A phenylalanine in a surface loop of the target, an NTF2 fold immunity protein domain-containing protein from Paenibacillus, offers an aromatic ring in the midst of a site edged with charged residues. The binder set against it is a 74-residue minibinder whose two helices face that site.

Target sequence: MLRNNKEKRDLERAAAQIFIDIYNNNHDPKLRLLYQRERPDAVVQVQDATLRPIGIEITHLFYDSEEAKMLLGRSKASSHSMELIELLVKELNNRIQVKEAKISTYSSEYPIALLIRNASPAFGMSEILREKHLIYKPQGKFTHVWFLSRDGSSEWLLKDLNGL

Starting binder: MTEEELIRYLIAVFIRYFTIRFQRMVRSSLEKSGRDTLSDEELEKLFEESFDETLLDVEVLAHEIREEEEEEKQ

This is the structural model for those sequences.
């Protein structure tokens, strides 16, 4: 129980730190992590101190999370060894839409961005963006929809899906 | 599901994700450098990164499964 909450906070902090590092390499003013909370998961401060903090809602993109639950204890080989980019994009779209539906229930004193970390190893940023015509267009409920993904190397890349 | 079933599933996911991730990172490094092989140090770094990231992914997945099971009990 307490260990599960700590694990969740640690995982969210790890994603937030990767985002902050990459954002700060490419943007001004710089961001820093202020604290973590629920709804949104993290709060970052813009270092030009007169600006409001920004809330960051964090989620992870898995290709097989729902199908995996259905297959526990049954089967393993054929469907799990083949990933399709269209199914990953479908799950990405579902994640965005679920988060958009929930943001309206948040009481928030600052703007909120969505951060999506790609946990699926089979497809990287370039492969996913090649299918950008299939990506759901966010409805503007988040100030940014940040997509954080590798592209086959150890390097993390960051893209705002709002501007696709 | 039982605890044993969950553990077996998470191990299977770990192996699959780690293998794919490590293979892609090695291939990417070879393509970028134009080399046929990587040094032991380079391989060790990619192995460690792939292992650590996959462990993170499996921890997130385990948390999501437990949350959904808790919600279904409501």
């Amino acid at each position: 129980m307490l260990r599960n909450n700590k694990e969740k906070r640690d995982l969210e902090r790890a994603a937030a730190q990767i985002f902050i590092d990459i954002y700060n390499n490419n943007h001004d003013p710089k961001l820093r992590l202020l604290y973590q909370r629920e709804r949104p998961d993290a709060v970052v401060q813009v270092q030009d101190a007169t600006l409001r903090p920004i809330g960051i809602e964090i989620t992870h993109l898995f290709y097989d999370s729902e199908e995996a639950k259905m297959l526990l204890g049954r089967s393993k080989a054929s469907s799990h060894s083949m990933e399709l980019i269209e199914l990953l994009v479908k799950e990405l779209n579902n994640r965005i839409q679920v988060k958009e539906a929930k943001i309206s229930t948040y009481s928030s004193e600052y703007p909120i961005a969505l951060l999506i970390r790609n946990a699926s190893p089979a497809f990287g940023m370039s492969e996913i963006l090649r299918e950008k015509h299939l990506i759901y267009k966010p409805q503007g409920k988040f100030t940014h929809v940040w997509f954080l993904s590798r592209d086959g190397s150890s390097e993390w890349l960051l893209k705002d899906l709002n501007g696709l | 599901m039982t605890e044993e079933e969950l553990i077996r599933y998470l191990i299977a996911v770990f192996i699959r994700y780690f293998t794919i991730r490590f293979q892609r990172m090695v291939r990417s490094s070879l393509e970028k450098s134009g080399r046929d092989t990587l040094s032991d140090e380079e391989l060790e770094k990619l192995f460690e990164e792939s292992f650590d990231e996959t462990l993170l992914d499996v921890e997130v997945l385990a948390h999501e499964i437990r949350e959904e099971e808790e919600e279904e009990k409501q």

Every structure here is a prediction, and every verdict on binding is computed from those structures rather than measured. Each variant is built from and compared with the template, meaning the best design so far. Replacements are always in the binder.

What do M25Y, E59K and E69Q do to the starting design? Predicted affinity increases. On helix 1, Y25 keeps the methionine's contacts with target R150, S153 and S154, reaches G152 and hydrogen-bonds to R150. On helix 2, K59 stays against target L11, and its reversed charge allows a salt bridge with E7. Position 69 remains out of contact. Either gain could contribute, and all three replacements enter the template.

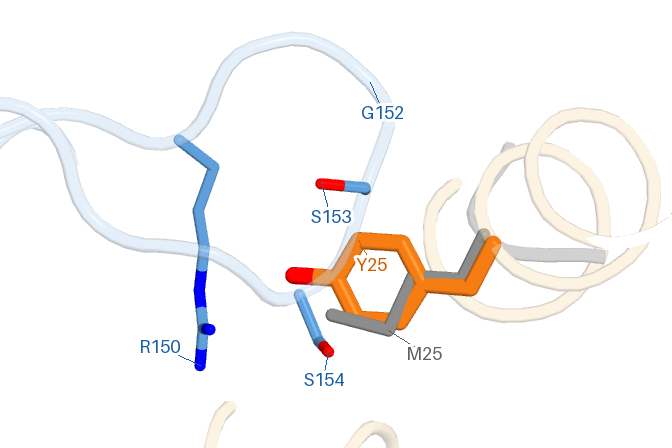
M25Y beside target R150, G152, S153 and S154, with the old side chain in gray, the new one in orange and target residues in blue. Throughout, dashed lines are the polar contacts of just the one model drawn; only those that persist from model to model count as bonds in the text.

How does the template respond to R21W, K32Y and E64M? Computed binding goes down sharply. On helix 1, W21 lies against target P121 and R150 but lacks the arginine's hydrogen bond to the A119 backbone, and Y32 loses the lysine's faint contacts. On helix 2, M64 trades a salt bridge with target R95 for contact with F62. The new nonpolar contacts may be poor substitutes for the polar ones.

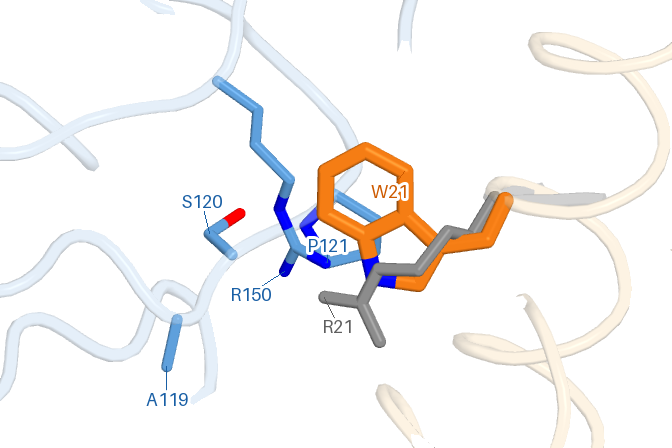
R21W with target A119, S120, P121 and R150.

What follows from E5Q, I20L and E72I? Predicted affinity is about the same, so the template stays. Q5 leaves target G73, and I72 only grazes target L72. On helix 1, L20 holds on to target P121 while losing A122, suggesting that this spot accepts either aliphatic shape.

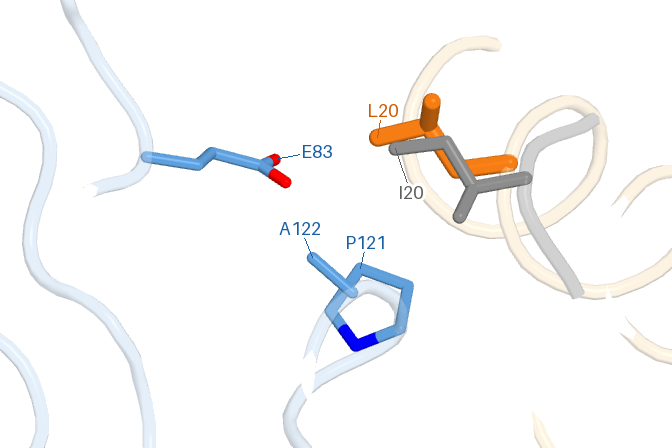
I20L near target E83, P121 and A122.

What happens with M1F, Y17E and L61Y? The modelled interface deteriorates greatly. Y17 on helix 1 spanned target F62 and P121, whereas E17 reaches only the proline and puts a charge on a nonpolar patch. That is a plausible cause, though the bulkier Y61, still against F62, could share the blame. The N-terminal residue had little contact to lose.

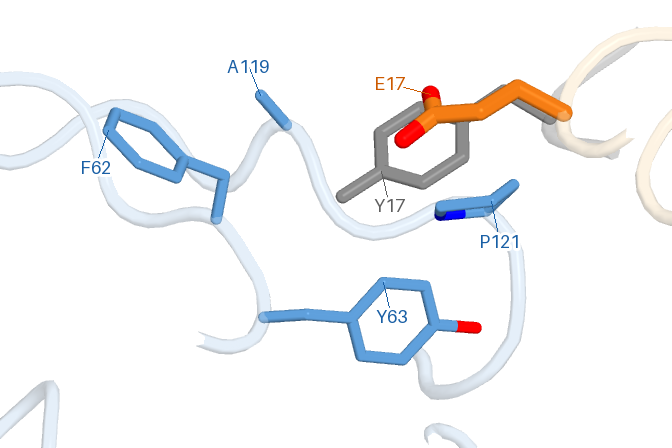
Y17E with target F62, Y63, A119 and P121.

How do E49N, E53G and E72K, all on helix 2, fare? They are predicted to diminish binding. E53 formed salt bridges with target R117 and R150, which glycine cannot do, and glycine also tends to destabilize helices. N49 touches target S154 without the former hydrogen bond, while K72 just brushes E66. Removing acid from beside the arginines is a likely cost.

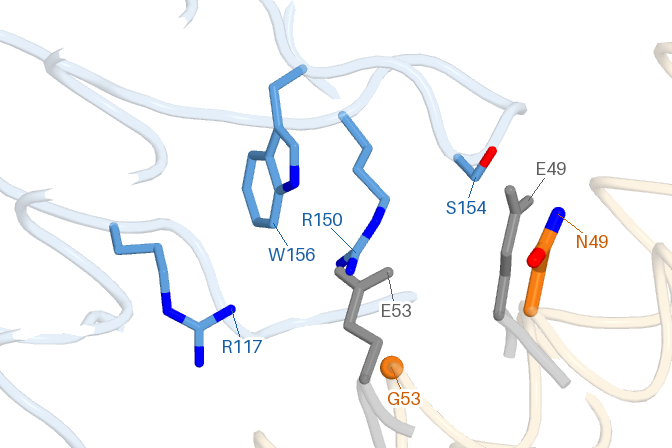
E53G and E49N near target R117, R150, S154 and W156.

What does Y25H do by itself? Predicted affinity decreases. The tyrosine covered target R150 and the G152 to S154 loop, and hydrogen-bonded to R150. The histidine retains only S153, so the smaller ring appears too short to span this surface.

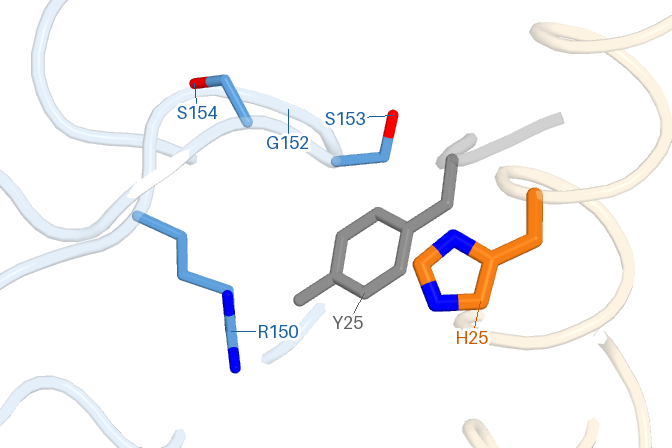
Y25H beside target R150, G152, S153 and S154.

What is the effect of H63V? Computed binding holds level, and the template is kept. H63 on helix 2 hydrogen-bonded to target E7, and valine instead rests against E7 and K8. Y25 also loses its hydrogen bond to target R150 as other bonds form to S153, so neither lost bond seems indispensable.

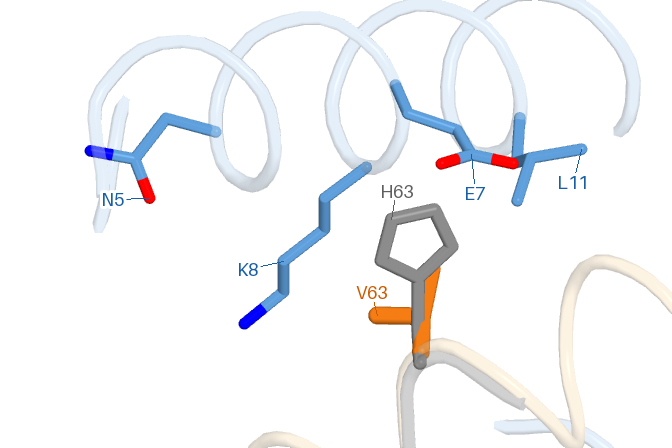
H63V with target N5, E7, K8 and L11.

What comes of L56Y? The replacement is predicted to boost binding. Leucine at this helix 2 position touched only target L11. Tyrosine keeps that contact, extends to H60 and R117, and hydrogen-bonds to both H60 and the L11 backbone. A long ring with a polar tip seems well suited to this junction of target helix and strands. Y56 joins the template.

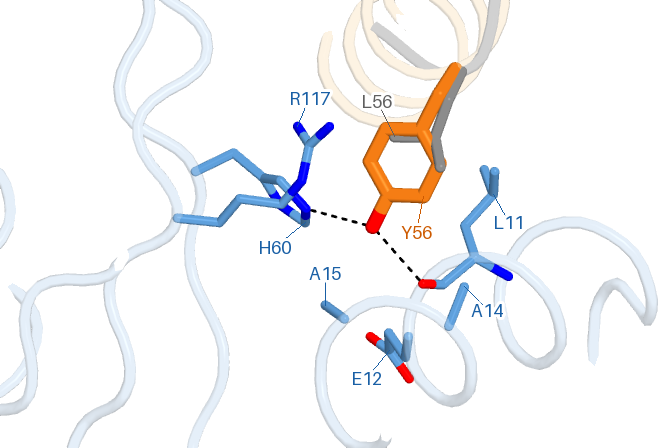
L56Y among target L11, E12, A14, A15, H60 and R117.

Where does K59D leave the design? Predicted affinity is essentially unchanged, and the template retains lysine. Aspartate gives up the salt bridge with target E7 but still touches L11. The exposed charge pair apparently adds little, which points toward Y25 as the more useful part of the first variant.

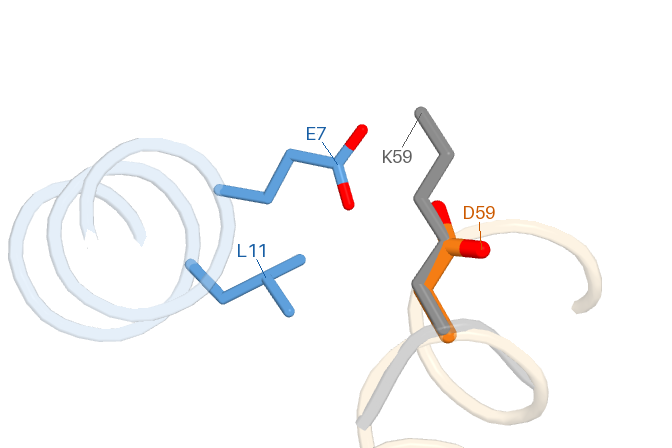
K59D beside target E7 and L11.

What happens when R24G, K59N and E68L are combined? The modelled interface is neither better nor worse. G24 on helix 1 loses contact with target A122 and F123, along with a salt bridge to E127. N59 keeps only target L11, while L68 on helix 2 finds L72 and R74. Those new contacts may compensate, or R24 may matter less than it looks. None is carried forward.

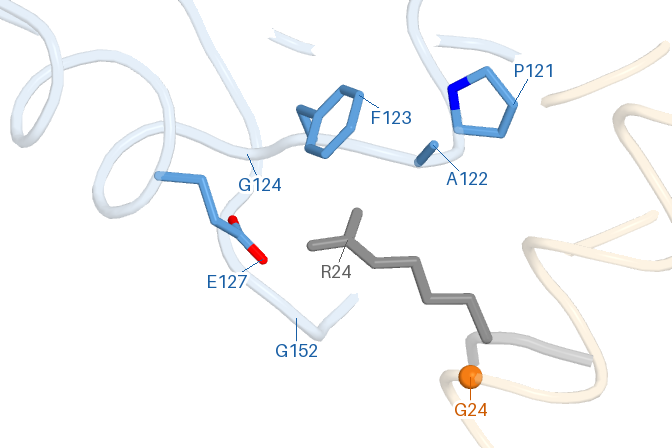
R24G with target P121, A122, F123, G124, E127 and G152.

How does the design take Y9W, R21M and E67R? Computed binding goes down. On helix 1, W9 keeps target A68 and exchanges L72 for E67 and L71, while M21 touches P121 without bonding to the A119 backbone. On helix 2, R67 loses the glutamate's salt bridge with target K8, presumably because both are now positive. The individual costs cannot be separated.

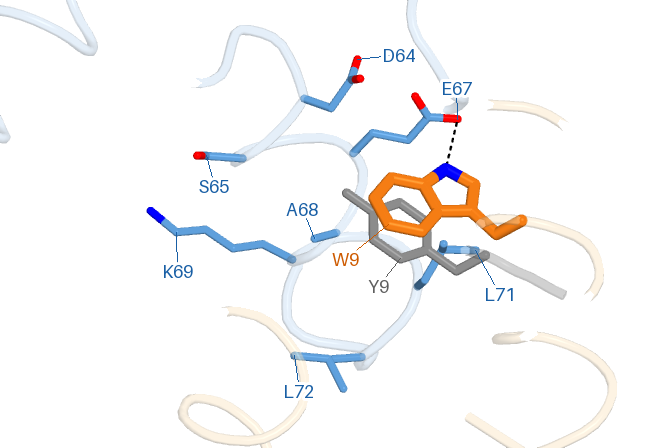
Y9W near target D64, S65, E67, A68, K69, L71 and L72.

What do S29L, V60A and E64L bring? Predicted affinity decreases. L29 on helix 1 cannot make the serine's hydrogen bond to target S153. On helix 2, A60 still meets target H60 and F62 but falls short of L11, and L64 swaps the R95 salt bridge for contact with F62. Thinner central packing and the missing charge pair are both plausible causes.

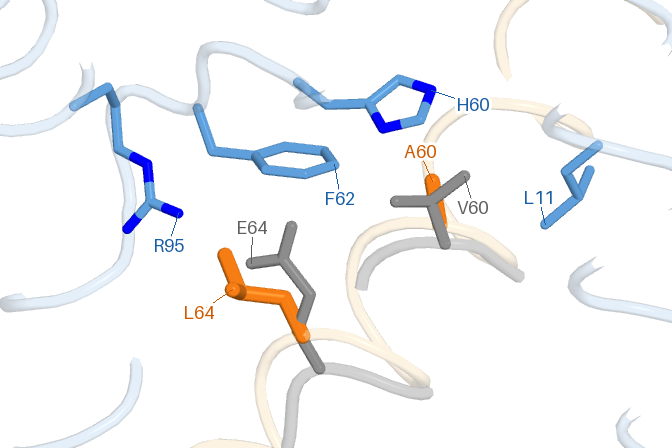
V60A and E64L with target L11, H60, F62 and R95.

What is the result of A12G, Y17W and I65T? Computed binding hardly moves, so the template stands. Positions 12 and 65 have no lasting contact with the target before or after. W17 preserves the tyrosine's contacts with target F62 and P121 and adds D64, suggesting that another large aromatic ring can do the same job.

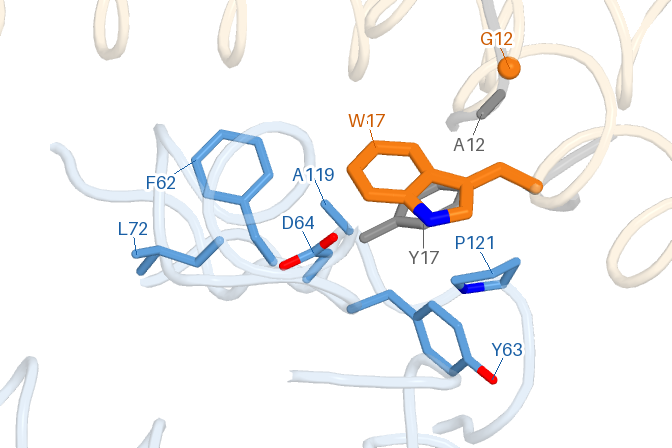
Y17W and A12G with target F62, Y63, D64, L72, A119 and P121.

How does V60I compare with the template? Predicted affinity stays much the same. Isoleucine meets target L11, H60 and F62 just as valine does. There seems to be room for the extra carbon but no reward for it, and valine is kept.

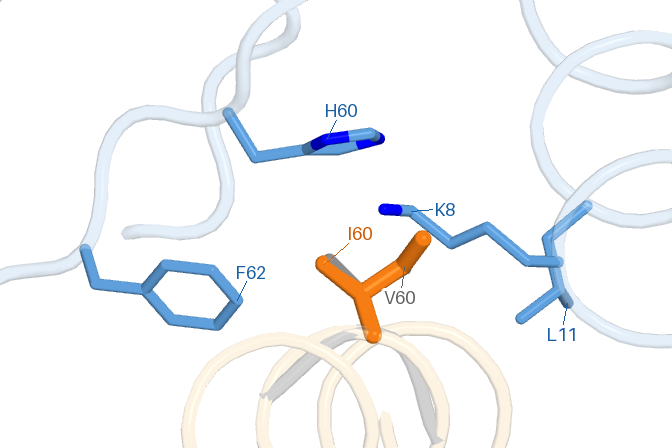
V60I among target K8, L11, H60 and F62.

What follows from Y9K, Y56D and E64M? The modelled interface deteriorates. D56 touches only target L11, giving up the tyrosine's hydrogen bonds and its reach to H60 and R117. K9 moves from target A68 and L72 to L71, and M64 again lacks the R95 salt bridge. Given the earlier effect of L56Y alone, losing that ring probably accounts for part of the decline.

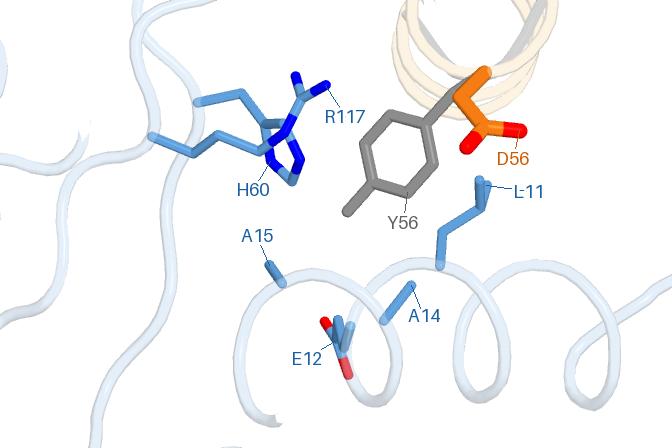
Y56D with target L11, E12, A14, A15, H60 and R117.

What do I20E, R21L and K32R do on helix 1? Together they are predicted to diminish binding. E20 keeps the contacts with target P121 and A122 but sets a charge against these nonpolar residues. L21 cannot hydrogen-bond to the target A119 backbone, and R32 is as marginal as the lysine was. Binder S28 also loses its hydrogen bonds to target S153, so several explanations are open.

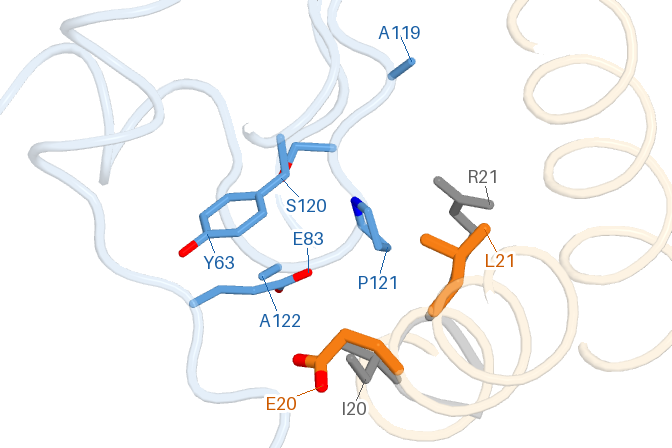
I20E and R21L near target Y63, E83, A119, S120, P121 and A122.

What comes of S29Y, K32E and S50A? Computed binding is about level, and the template is unchanged. Y29 drops the hydrogen bond to target S153, E32 loses slight contacts with the same loop, and position 50 stays clear of the target. Binder E49 and E53 regain bonds to target S154 and R117, so this edge seems able to exchange one polar contact for another.

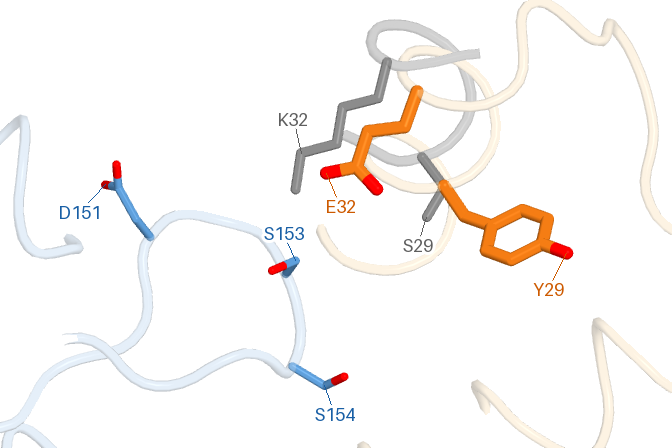
K32E and S29Y beside target D151, S153 and S154.

How do R16L, D57I and L61I fare? Predicted affinity increases. On helix 2, I57 gives up the aspartate's salt bridge with target R117, keeps F62 and A119, and adds H60, while I61 stays against F62. On helix 1, L16 surrenders a hydrogen bond to target Y63 and a salt bridge with E83, a loss that does not explain the gain. A nonpolar side chain may suit the surface under position 57 better, but no variant isolates it. All three pass into the template.

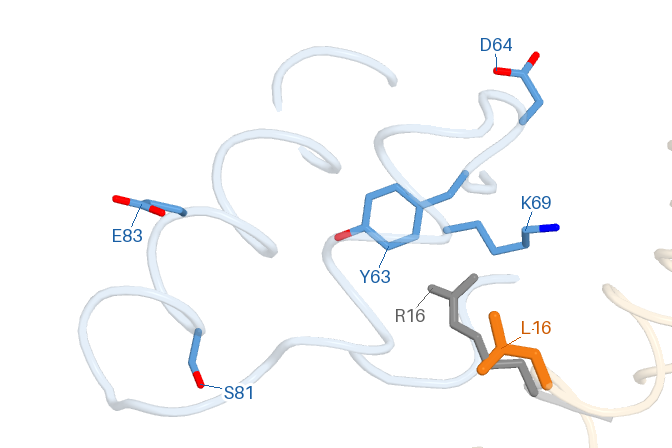
R16L near target Y63, D64, K69, S81 and E83.

What happens with R21Y, Y25F and E70R? Computed binding goes down. Y21 keeps target P121 but loses the A119 backbone bond. F25 still lies on target R150 and S153, exchanging G152 for S154, and R70 loses a glancing contact with target M1. Binder I20 and R24 both let go of target A122, which suggests that helix 1 sits less snugly on that loop.

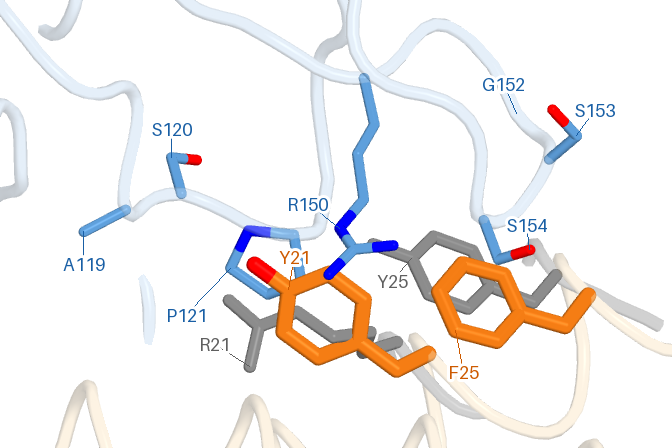
Y25F and R21Y with target A119, S120, P121, R150, G152, S153 and S154.

The best design overall is the template carrying R16L, M25Y, L56Y, D57I, E59K, L61I and E69Q. Its predicted binding is far better than that of the start, and its interface is modelled with confidence.

Final binder: MTEEELIRYLIAVFILYFTIRFQRYVRSSLEKSGRDTLSDEELEKLFEESFDETLYIVKVIAHEIREEQEEEKQ

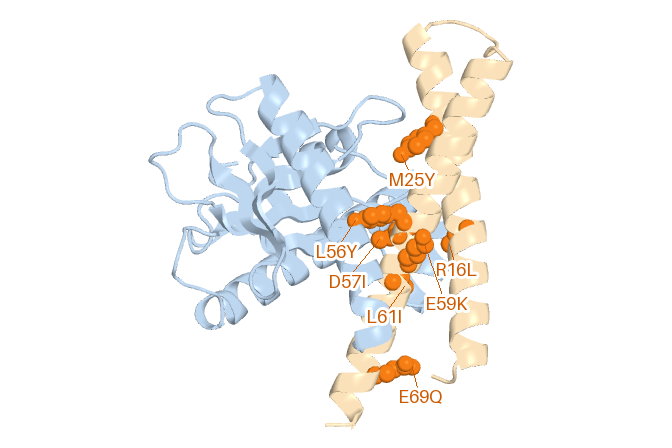
The whole final complex, with the target in pale blue, the binder in pale orange and the side chains that differ from the start as orange spheres.

The predictions favor a binder that covers target L11, H60, F62 and P121 with nonpolar side chains and keeps polar partners around them. The clearest preferences, each tested alone, are tyrosine at binder position 56, reaching target L11, H60 and R117, and tyrosine at 25, lying over R150 and its loop. The best design has branched aliphatic residues at 57, 60 and 61, with valine or isoleucine equally acceptable at 60. Over target P121, the models favor a large aromatic at 17 and an aliphatic residue at 20.

On evidence from combined replacements, the predictions also favor R21 beside the target A119 backbone, E53 facing R150, E64 facing R95 and E67 facing K8. Every variant that replaces R21 or E64 has lower predicted affinity, although other replacements always come with it. Binder positions 24, 29, 32, 59 and 63 appear more forgiving. The changes to avoid are acids at 17 or 20, smaller side chains at 25, 56 or 60, and the loss of glutamates that face the target's basic residues.